# Designing a minibinder for CEBPZOS

The target is protein CEBPZOS from Laurasiatheria, possibly a single domain of it.

Target sequence: MQNYWEVARTSAPRDPLAKKIFKGVLVAELMGIFGAYFLFNKMNTSHDFRHTMSKKFPFILEVYYKSIEHSGMYGIREQDQEKWLSSKN

Starting binder sequence: PPPFYALYAFLKGDLKAAIEALKFEENVVKEAIKEEDDDDDKKDDKIILKAIEIAIKLLEKKLKEQEN

In silico complex, binder last:
């Protein structure tokens, strides 16, 4: 059974719509990767930025913590929580 | 690989899978450039190809840092 992505790739020159969709998806994916890469780098290097993210976009910060924990970097979530709870008081 | 799989793999923290998916997409774009007749389409695809190469380099660097 052929891969639908591979079929779309091979038919792109003969189908202007398939070509447009393929390029659009690829561009959107690349923008997503670059955006996430730089956002995660900022979260890696700035505790203040992570604090702002915990207030405005907590779901994104959760994805960041799960990603770094997948790579073996433990303790940052707990350290942040301790610091933020202390400051609230 | 399905659409957006490279982004999904990156967000999961699976850099190896993300890099492999991007390399697959890089080859797709390279082959598309060979089959294109329109100079404007070639220019657009070369820009996309460059963006893919940059993304691969960034993720490979990050993966190397994890392994060290």
């Amino acid at each position: 059974m052929q891969n639908y992505w591979e079929v779309a790739r091979t038919s792109a020159p003969r189908d202007p719509l398939a070509k447009k969709i393929f390029k659009g998806v690829l561009v959107a994916e690349l923008m997503g990767i670059f955006g996430a890469y730089f956002l995660f780098n900022k979260m890696n290097t700035s505790h203040d930025f992570r604090h702002t993210m915990s207030k405005k976009f907590p779901f994104i910060l959760e994805v960041y913590y799960k990603s770094i924990e997948h790579s073996g970097m433990y303790g940052i979530r707990e350290q942040d929580q301790e610091k933020w709870l202390s400051s609230k008081n | 690989p399905p659409p957006f799989y490279a982004l999904y793999a990156f967000l999961k923290g699976d850099l190896k899978a993300a890099i492999e998916a991007l390399k697959f997409e890089e080859n797709v774009v390279k082959e598309a450039i060979k089959e294109e007749d329109d100079d404007d389409d070639k220019k657009d695809d070369k820009i996309i190809l460059k963006a893919i190469e940059i993304a691969i380099k960034l993720l490979e660097k990050k993966l190397k840092e994890q392994e060290n």

All structures and binding effects described here are computed, and none has been checked by experiment.

## 1. I54->M

What does a more flexible hydrophobic side chain do in the binder's third helix?

Prediction: Binding is about the same. Methionine rests against target F34 just as isoleucine does, suggesting that either shape can cover this ring. The starting design remains the running best.

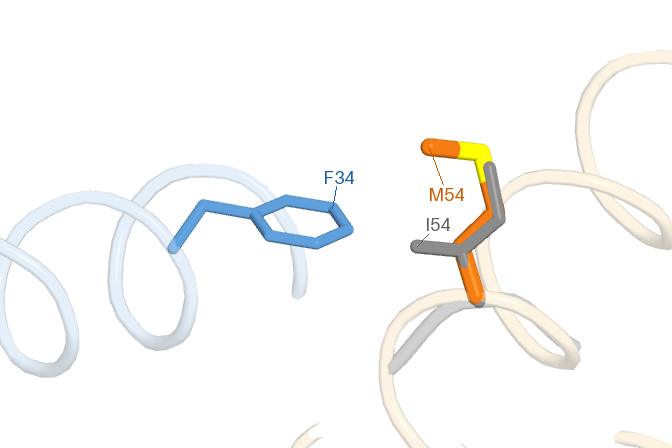
I54->M beside target F34, with the old side chain gray, the new one orange and target residues blue. These views use one predicted model apiece and draw its polar contacts as dashes; some don't hold up in repeat predictions, and the text doesn't count them.

## 2. Y5->S

Does it matter if this first-helix tyrosine shrinks to serine?

Prediction: The mutant comes out level and is not kept. Both residues hydrogen-bond to target E29 through the backbone, which probably makes the ring dispensable.

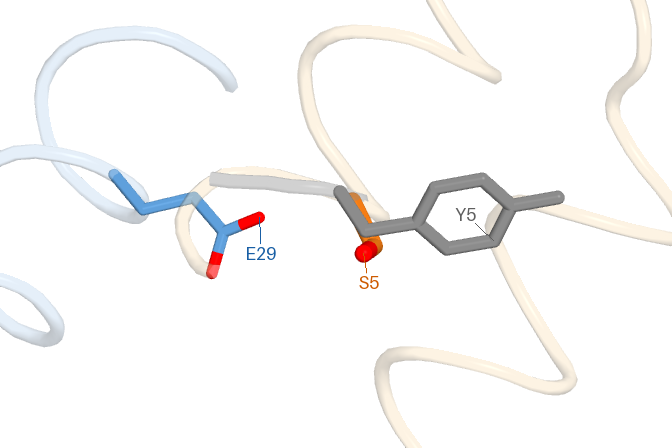
Y5->S with target E29.

## 3. I48->L

What happens when the branch of a third-helix side chain moves one carbon outward?

Prediction: Little change is expected. Isoleucine touches target L26 and V27, while leucine reaches only L26. Elsewhere, binder D41 loses its salt bridge to target K23, and binder Q66 gains a hydrogen bond to target S71. I48 stays.

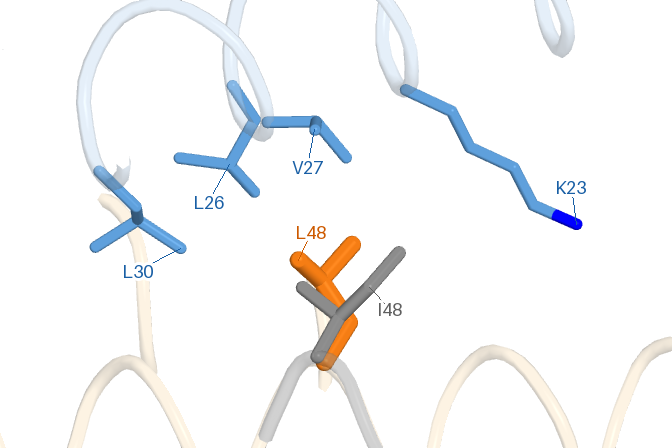
I48->L among target K23, L26, V27 and L30.

## 4. F10->I + D14->T

How does the binder respond to trading a first-helix ring for isoleucine and a loop aspartate for threonine?

Prediction: The pair is expected to hurt and is dropped. Binder F10 spans target A36, Y37 and F40, whereas isoleucine meets only I33. Position 14 merely loses a faint contact with target H70, so the missing ring is the likelier cause, though it is not tested alone.

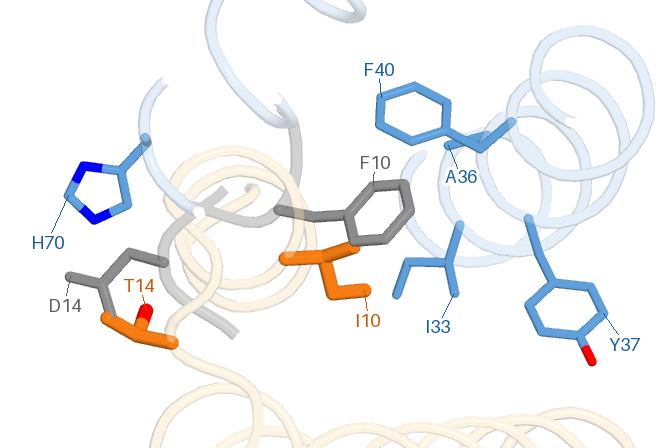
F10->I + D14->T with target I33, A36, Y37, F40 and H70.

## 5. V28->I

Does one extra carbon make a difference here in the second helix?

Prediction: Binding is essentially unchanged. Valine lies against target R9 and F22, and isoleucine retains only F22. The added bulk finds no new partner, and V28 stays.

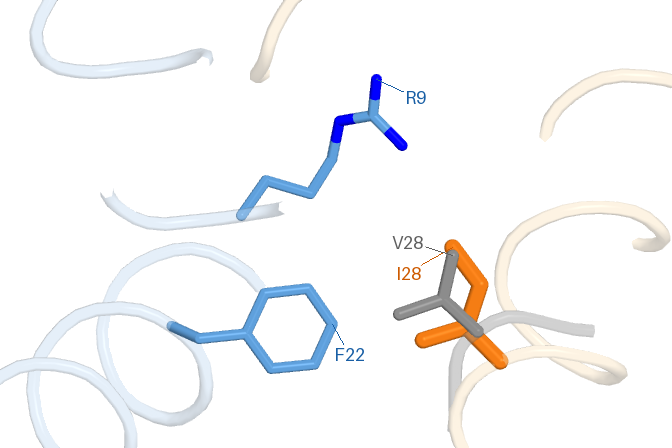
V28->I near target R9 and F22.

## 6. L7->I + F24->S

What follows from a leucine isomer in the first helix and a small polar residue in the second?

Prediction: The mutant is neither ahead nor behind. Binder I7 preserves the backbone hydrogen bond to target E29 and the contacts with G32 and I33, and now leans on E29 too. Binder position 24 gives up target W5 and only grazes R9. The changes may be minor or may cancel, and neither is kept.

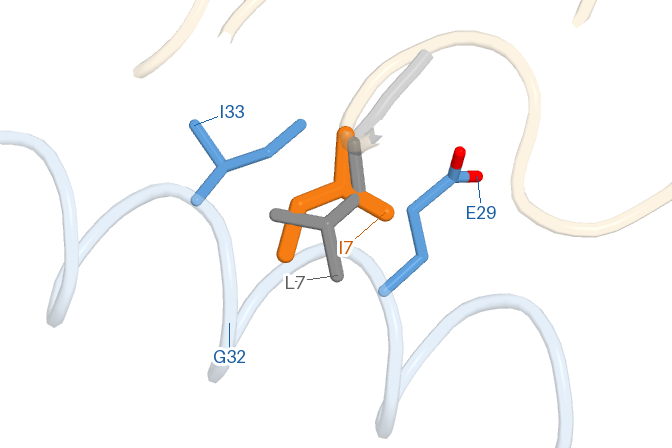
L7->I with target E29, G32 and I33.

## 7. D45->Y

What if an acidic residue in the third helix becomes aromatic?

Prediction: This mutation is predicted to boost binding. Aspartate forms a salt bridge with target K23, while tyrosine lies against both K23 and F22. Neighboring binder D44 takes up a salt bridge to K23. The gain plausibly comes from covering an aromatic ring and lysine's hydrocarbon stem while the charge still has a partner. This mutant becomes the running best.

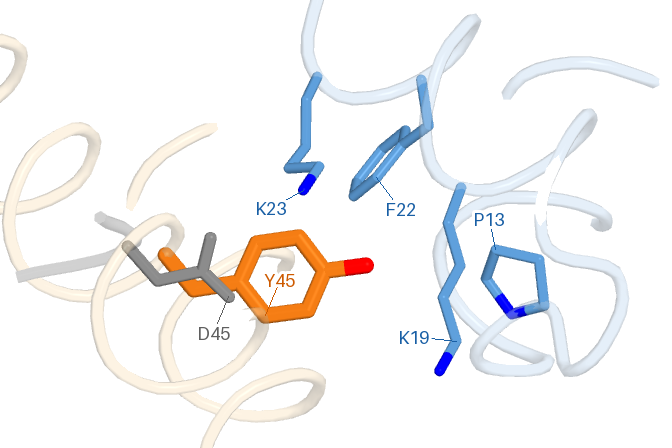
D45->Y among target P13, K19, F22 and K23.

## 8. E35->K

Does reversing a charge in the second helix matter?

Prediction: No appreciable shift is expected. Neither glutamate nor lysine makes lasting contact with the target, so the running best keeps E35.

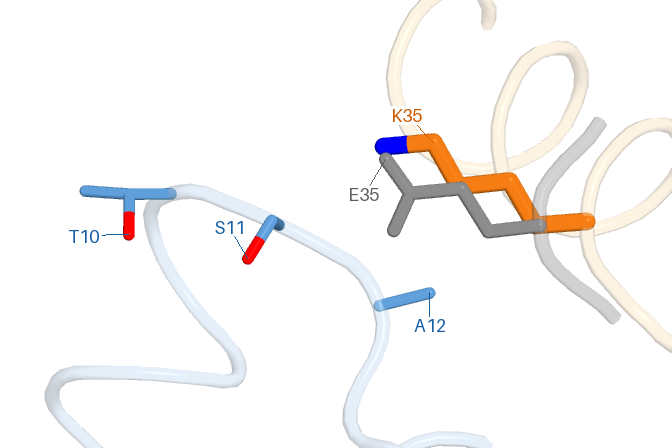
E35->K with target T10, S11 and A12.

## 9. D41->Q + L59->F

How does the third helix fare with one acid neutralized and one leucine turned into phenylalanine?

Prediction: The mutant comes out ahead. Binder Q41 exchanges salt bridges with target K19 and K23 for a hydrogen bond to K23. Binder L59 hardly reaches target Y37, but phenylalanine settles against Y37 and I33, while binder L22 loses touch with I33. Fuller coverage of this hydrophobic patch is a reasonable explanation, although the two mutations cannot be separated. Both join Y45 in the running best.

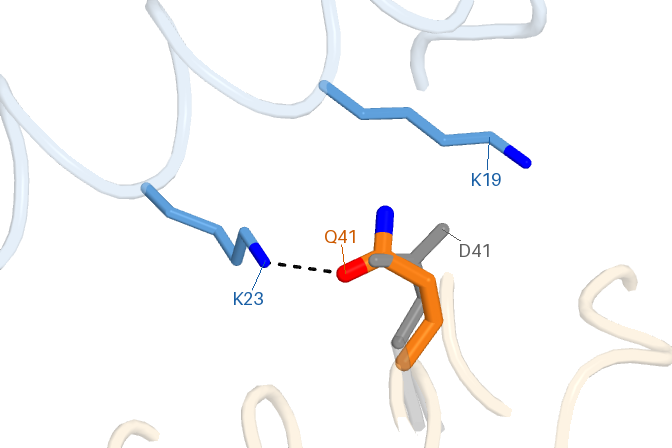
D41->Q with target K19 and K23.

## 10. A6->Y + L11->S

What comes of enlarging one first-helix residue while shrinking another?

Prediction: Binding is predicted to diminish sharply, and the mutant is discarded. In the running best, binder A6 makes a backbone hydrogen bond to target E29. Binder L11 nestles against target F40 and V63, with its backbone bonded to S67. The mutant has no reliable modeled placement, so crowding at position 6 and lost hydrophobic contact at 11 are only possibilities.

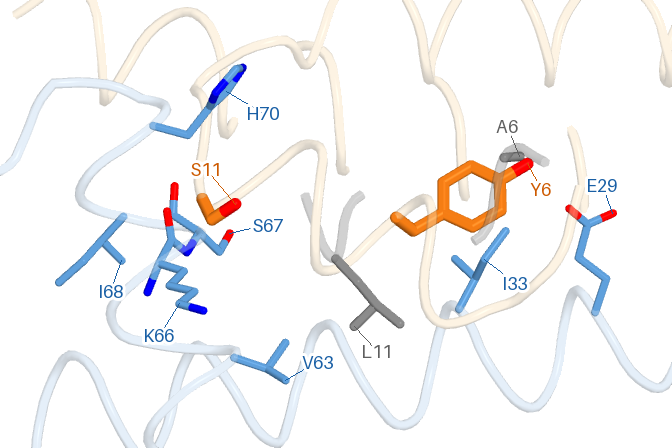
A6->Y + L11->S laid onto the earlier design's pose, with target E29, I33, V63 and S67.

## 11. L11->H + Q66->S

What do histidine in the first helix and serine in the third bring?

Prediction: The mutant falls far behind and is set aside. Binder H11 keeps the backbone bond to target S67 but leaves F40 and V63. The bond from binder L7 to target E29 also disappears. Binder position 66 loses only a marginal contact with target S71. Both mutants that make position 11 more polar fare badly, suggesting a need for a hydrophobic residue, though each carries a second mutation.

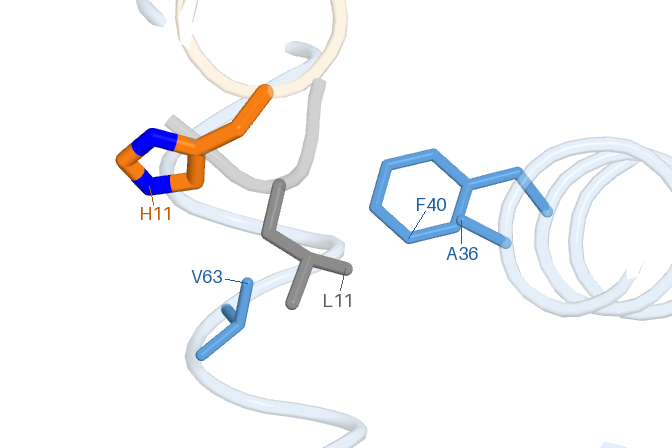
L11->H near target A36, F40 and V63.

## 12. F4->H + L7->F

How do two different rings near the binder's N terminus perform?

Prediction: Together they are expected to hurt. Binder F4, in the opening loop, covers target V25, A28 and E29, while the more polar histidine only skims E29. Binder F7 still meets target G32 and I33 but lacks the backbone bond to E29. Either loss could matter, and neither mutation is retained.

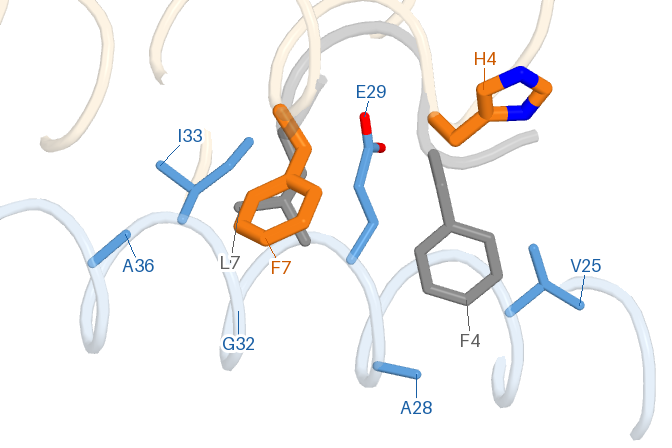
F4->H + L7->F with target V25, A28, E29, G32 and I33.

## 13. P1->K + F10->L

What is the effect of lysine at the N terminus and leucine in the first helix?

Prediction: A large drop in binding is expected, and the running best stands. Binder position 1 has no stable target contact either way. Binder L10, like isoleucine earlier, abandons target A36, Y37 and F40 for I33. Other contacts with target L26, F34 and Y37 vanish too. The repeated pattern suggests that this patch needs a broad ring, though again the mutation is not isolated.

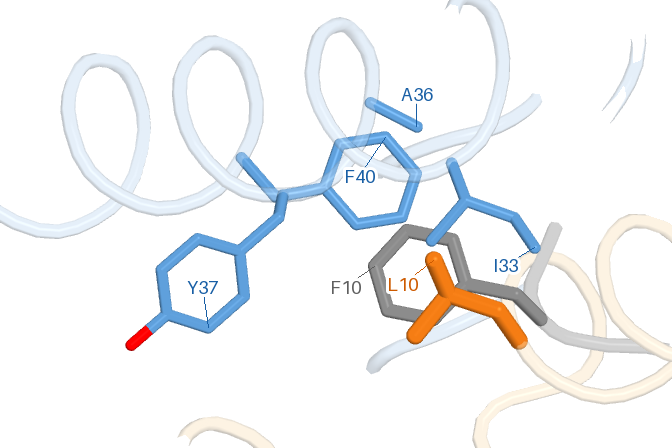
F10->L with target I33, A36, Y37 and F40.

## 14. A6->I + V29->N

What if the first helix gains hydrophobic bulk while the second gains a polar group?

Prediction: This mutant comes out behind and is not kept. Binder I6 holds its backbone bond to target E29 and adds contacts with E29 and I33, although binder L7 loses target G32. Binder N29 leaves target F22 and just brushes L26, and binder Y45 also loses F22. Uncovering that ring may outweigh the new contacts, but either mutation could be responsible.

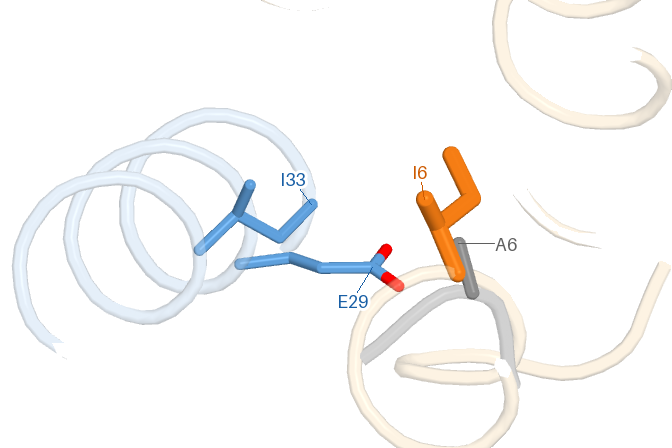
A6->I with target E29 and I33.

## 15. L7->Y

How does tyrosine do at this first-helix position, with nothing else changed?

Prediction: It is predicted to diminish binding, so L7 stays. Tyrosine touches target G32 and I33 as leucine does, but the backbone bond to E29 is gone, as it is with phenylalanine. A bulky ring may push the binder's backbone out of bonding position.

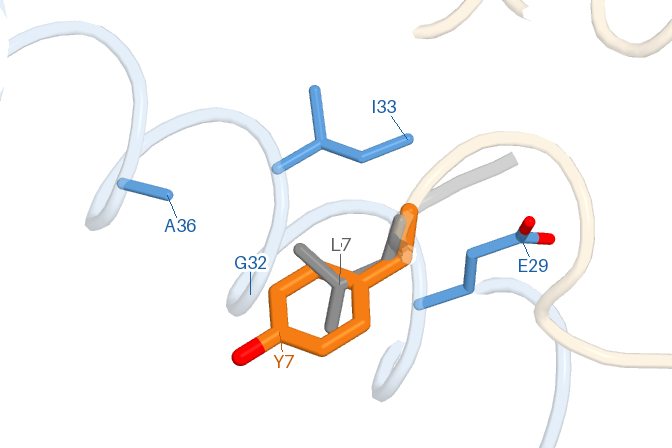
L7->Y with target E29, G32, I33 and A36.

## 16. K12->N + A55->Y

What results from a shorter polar residue in the first helix and a large ring in the third?

Prediction: The pair is expected to hurt badly and is dropped. Binder position 12 has only glancing contacts before and after. Binder Y55 touches target L30 and I33 and hydrogen-bonds to the L30 backbone, but it loses alanine's contact with F34. Binder A51, I54 and L58 all lose F34 as well. Tyrosine probably wedges the helices apart, although the pairing leaves this unproven.

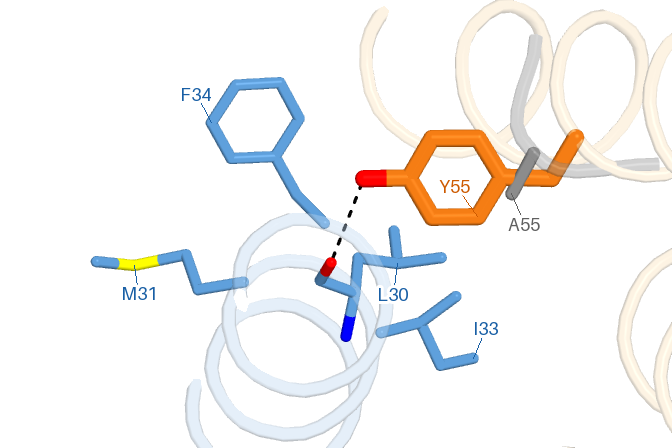
K12->N + A55->Y, showing position 55 with target L30, M31, I33 and F34.

## 17. E65->A + E67->Q

Does removing two negative charges near the binder's C terminus change anything?

Prediction: The mutant comes out ahead and becomes the running best. Neither position holds a contact with the target before or after, and binder K62 loses its contact with target Y37. The contacts do not explain the gain.

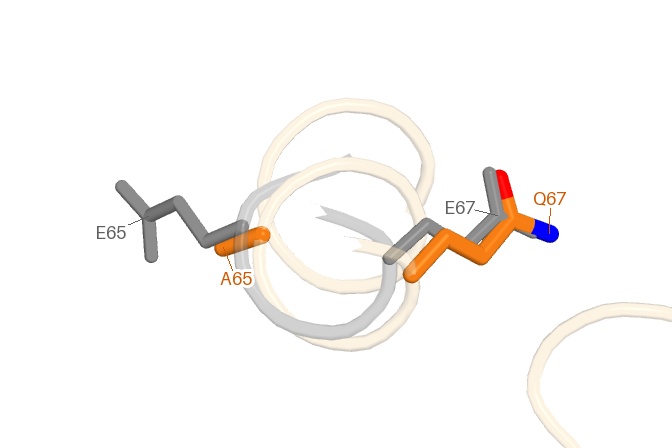
E65->A + E67->Q, with no target residue close enough to be drawn.

## 18. L7->E

What does an acidic side chain do in place of this first-helix leucine?

Prediction: Binding is predicted to diminish, and L7 is retained. Glutamate still meets target G32 and I33, but binder positions 6 and 7 both lose their backbone bonds to target E29. Repulsion from E29 could contribute. Since the uncharged rings also lose the bond at position 7, while isoleucine keeps it, a compact hydrophobic shape seems to suit this site.

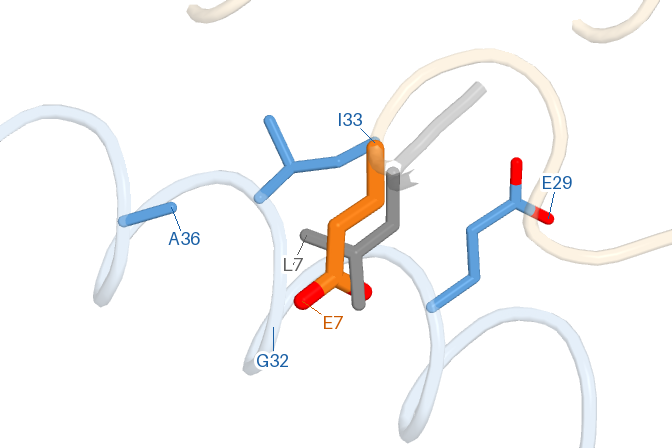
L7->E with target E29, G32, I33 and A36.

## What the predictions favor

The best design overall carries D41->Q + D45->Y + L59->F + E65->A + E67->Q. It comes out far ahead of the start in the prediction, with a confidently modeled interface.

Final binder sequence: PPPFYALYAFLKGDLKAAIEALKFEENVVKEAIKEEDDDDQKKDYKIILKAIEIAIKLFEKKLKAQQN

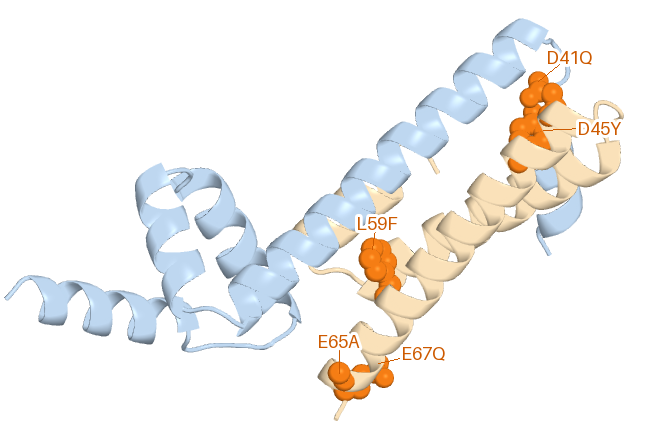
The final complex, with the target pale blue, the binder pale orange and side chains that differ from the start as orange spheres.

The predictions favor broad hydrophobic coverage of the target's helical face. Near the binder's N terminus, that means F4 over target V25 and A28, an aromatic ring at 10 across target A36, Y37 and F40, and leucine at 11 against target F40 and V63. Binder position 7 does best with leucine or isoleucine, leaving the backbone at 6 and 7 able to bond to target E29.

Target F22 is covered by binder V28, V29 and Y45, and that tyrosine is the one individually demonstrated gain in the models. Binder Q41 and D44 supply polar partners for target K23. Farther along the third helix, small residues at 51 and 55 appear to let I54 and L58 close around target F34, while F59 reaches target I33 and Y37.

The predictions argue against rings or an acid at binder position 7. On the less certain evidence of paired mutations, they also disfavor losing the ring at 10, adding bulk at 55, and placing polar residues at 4, 11 or 29.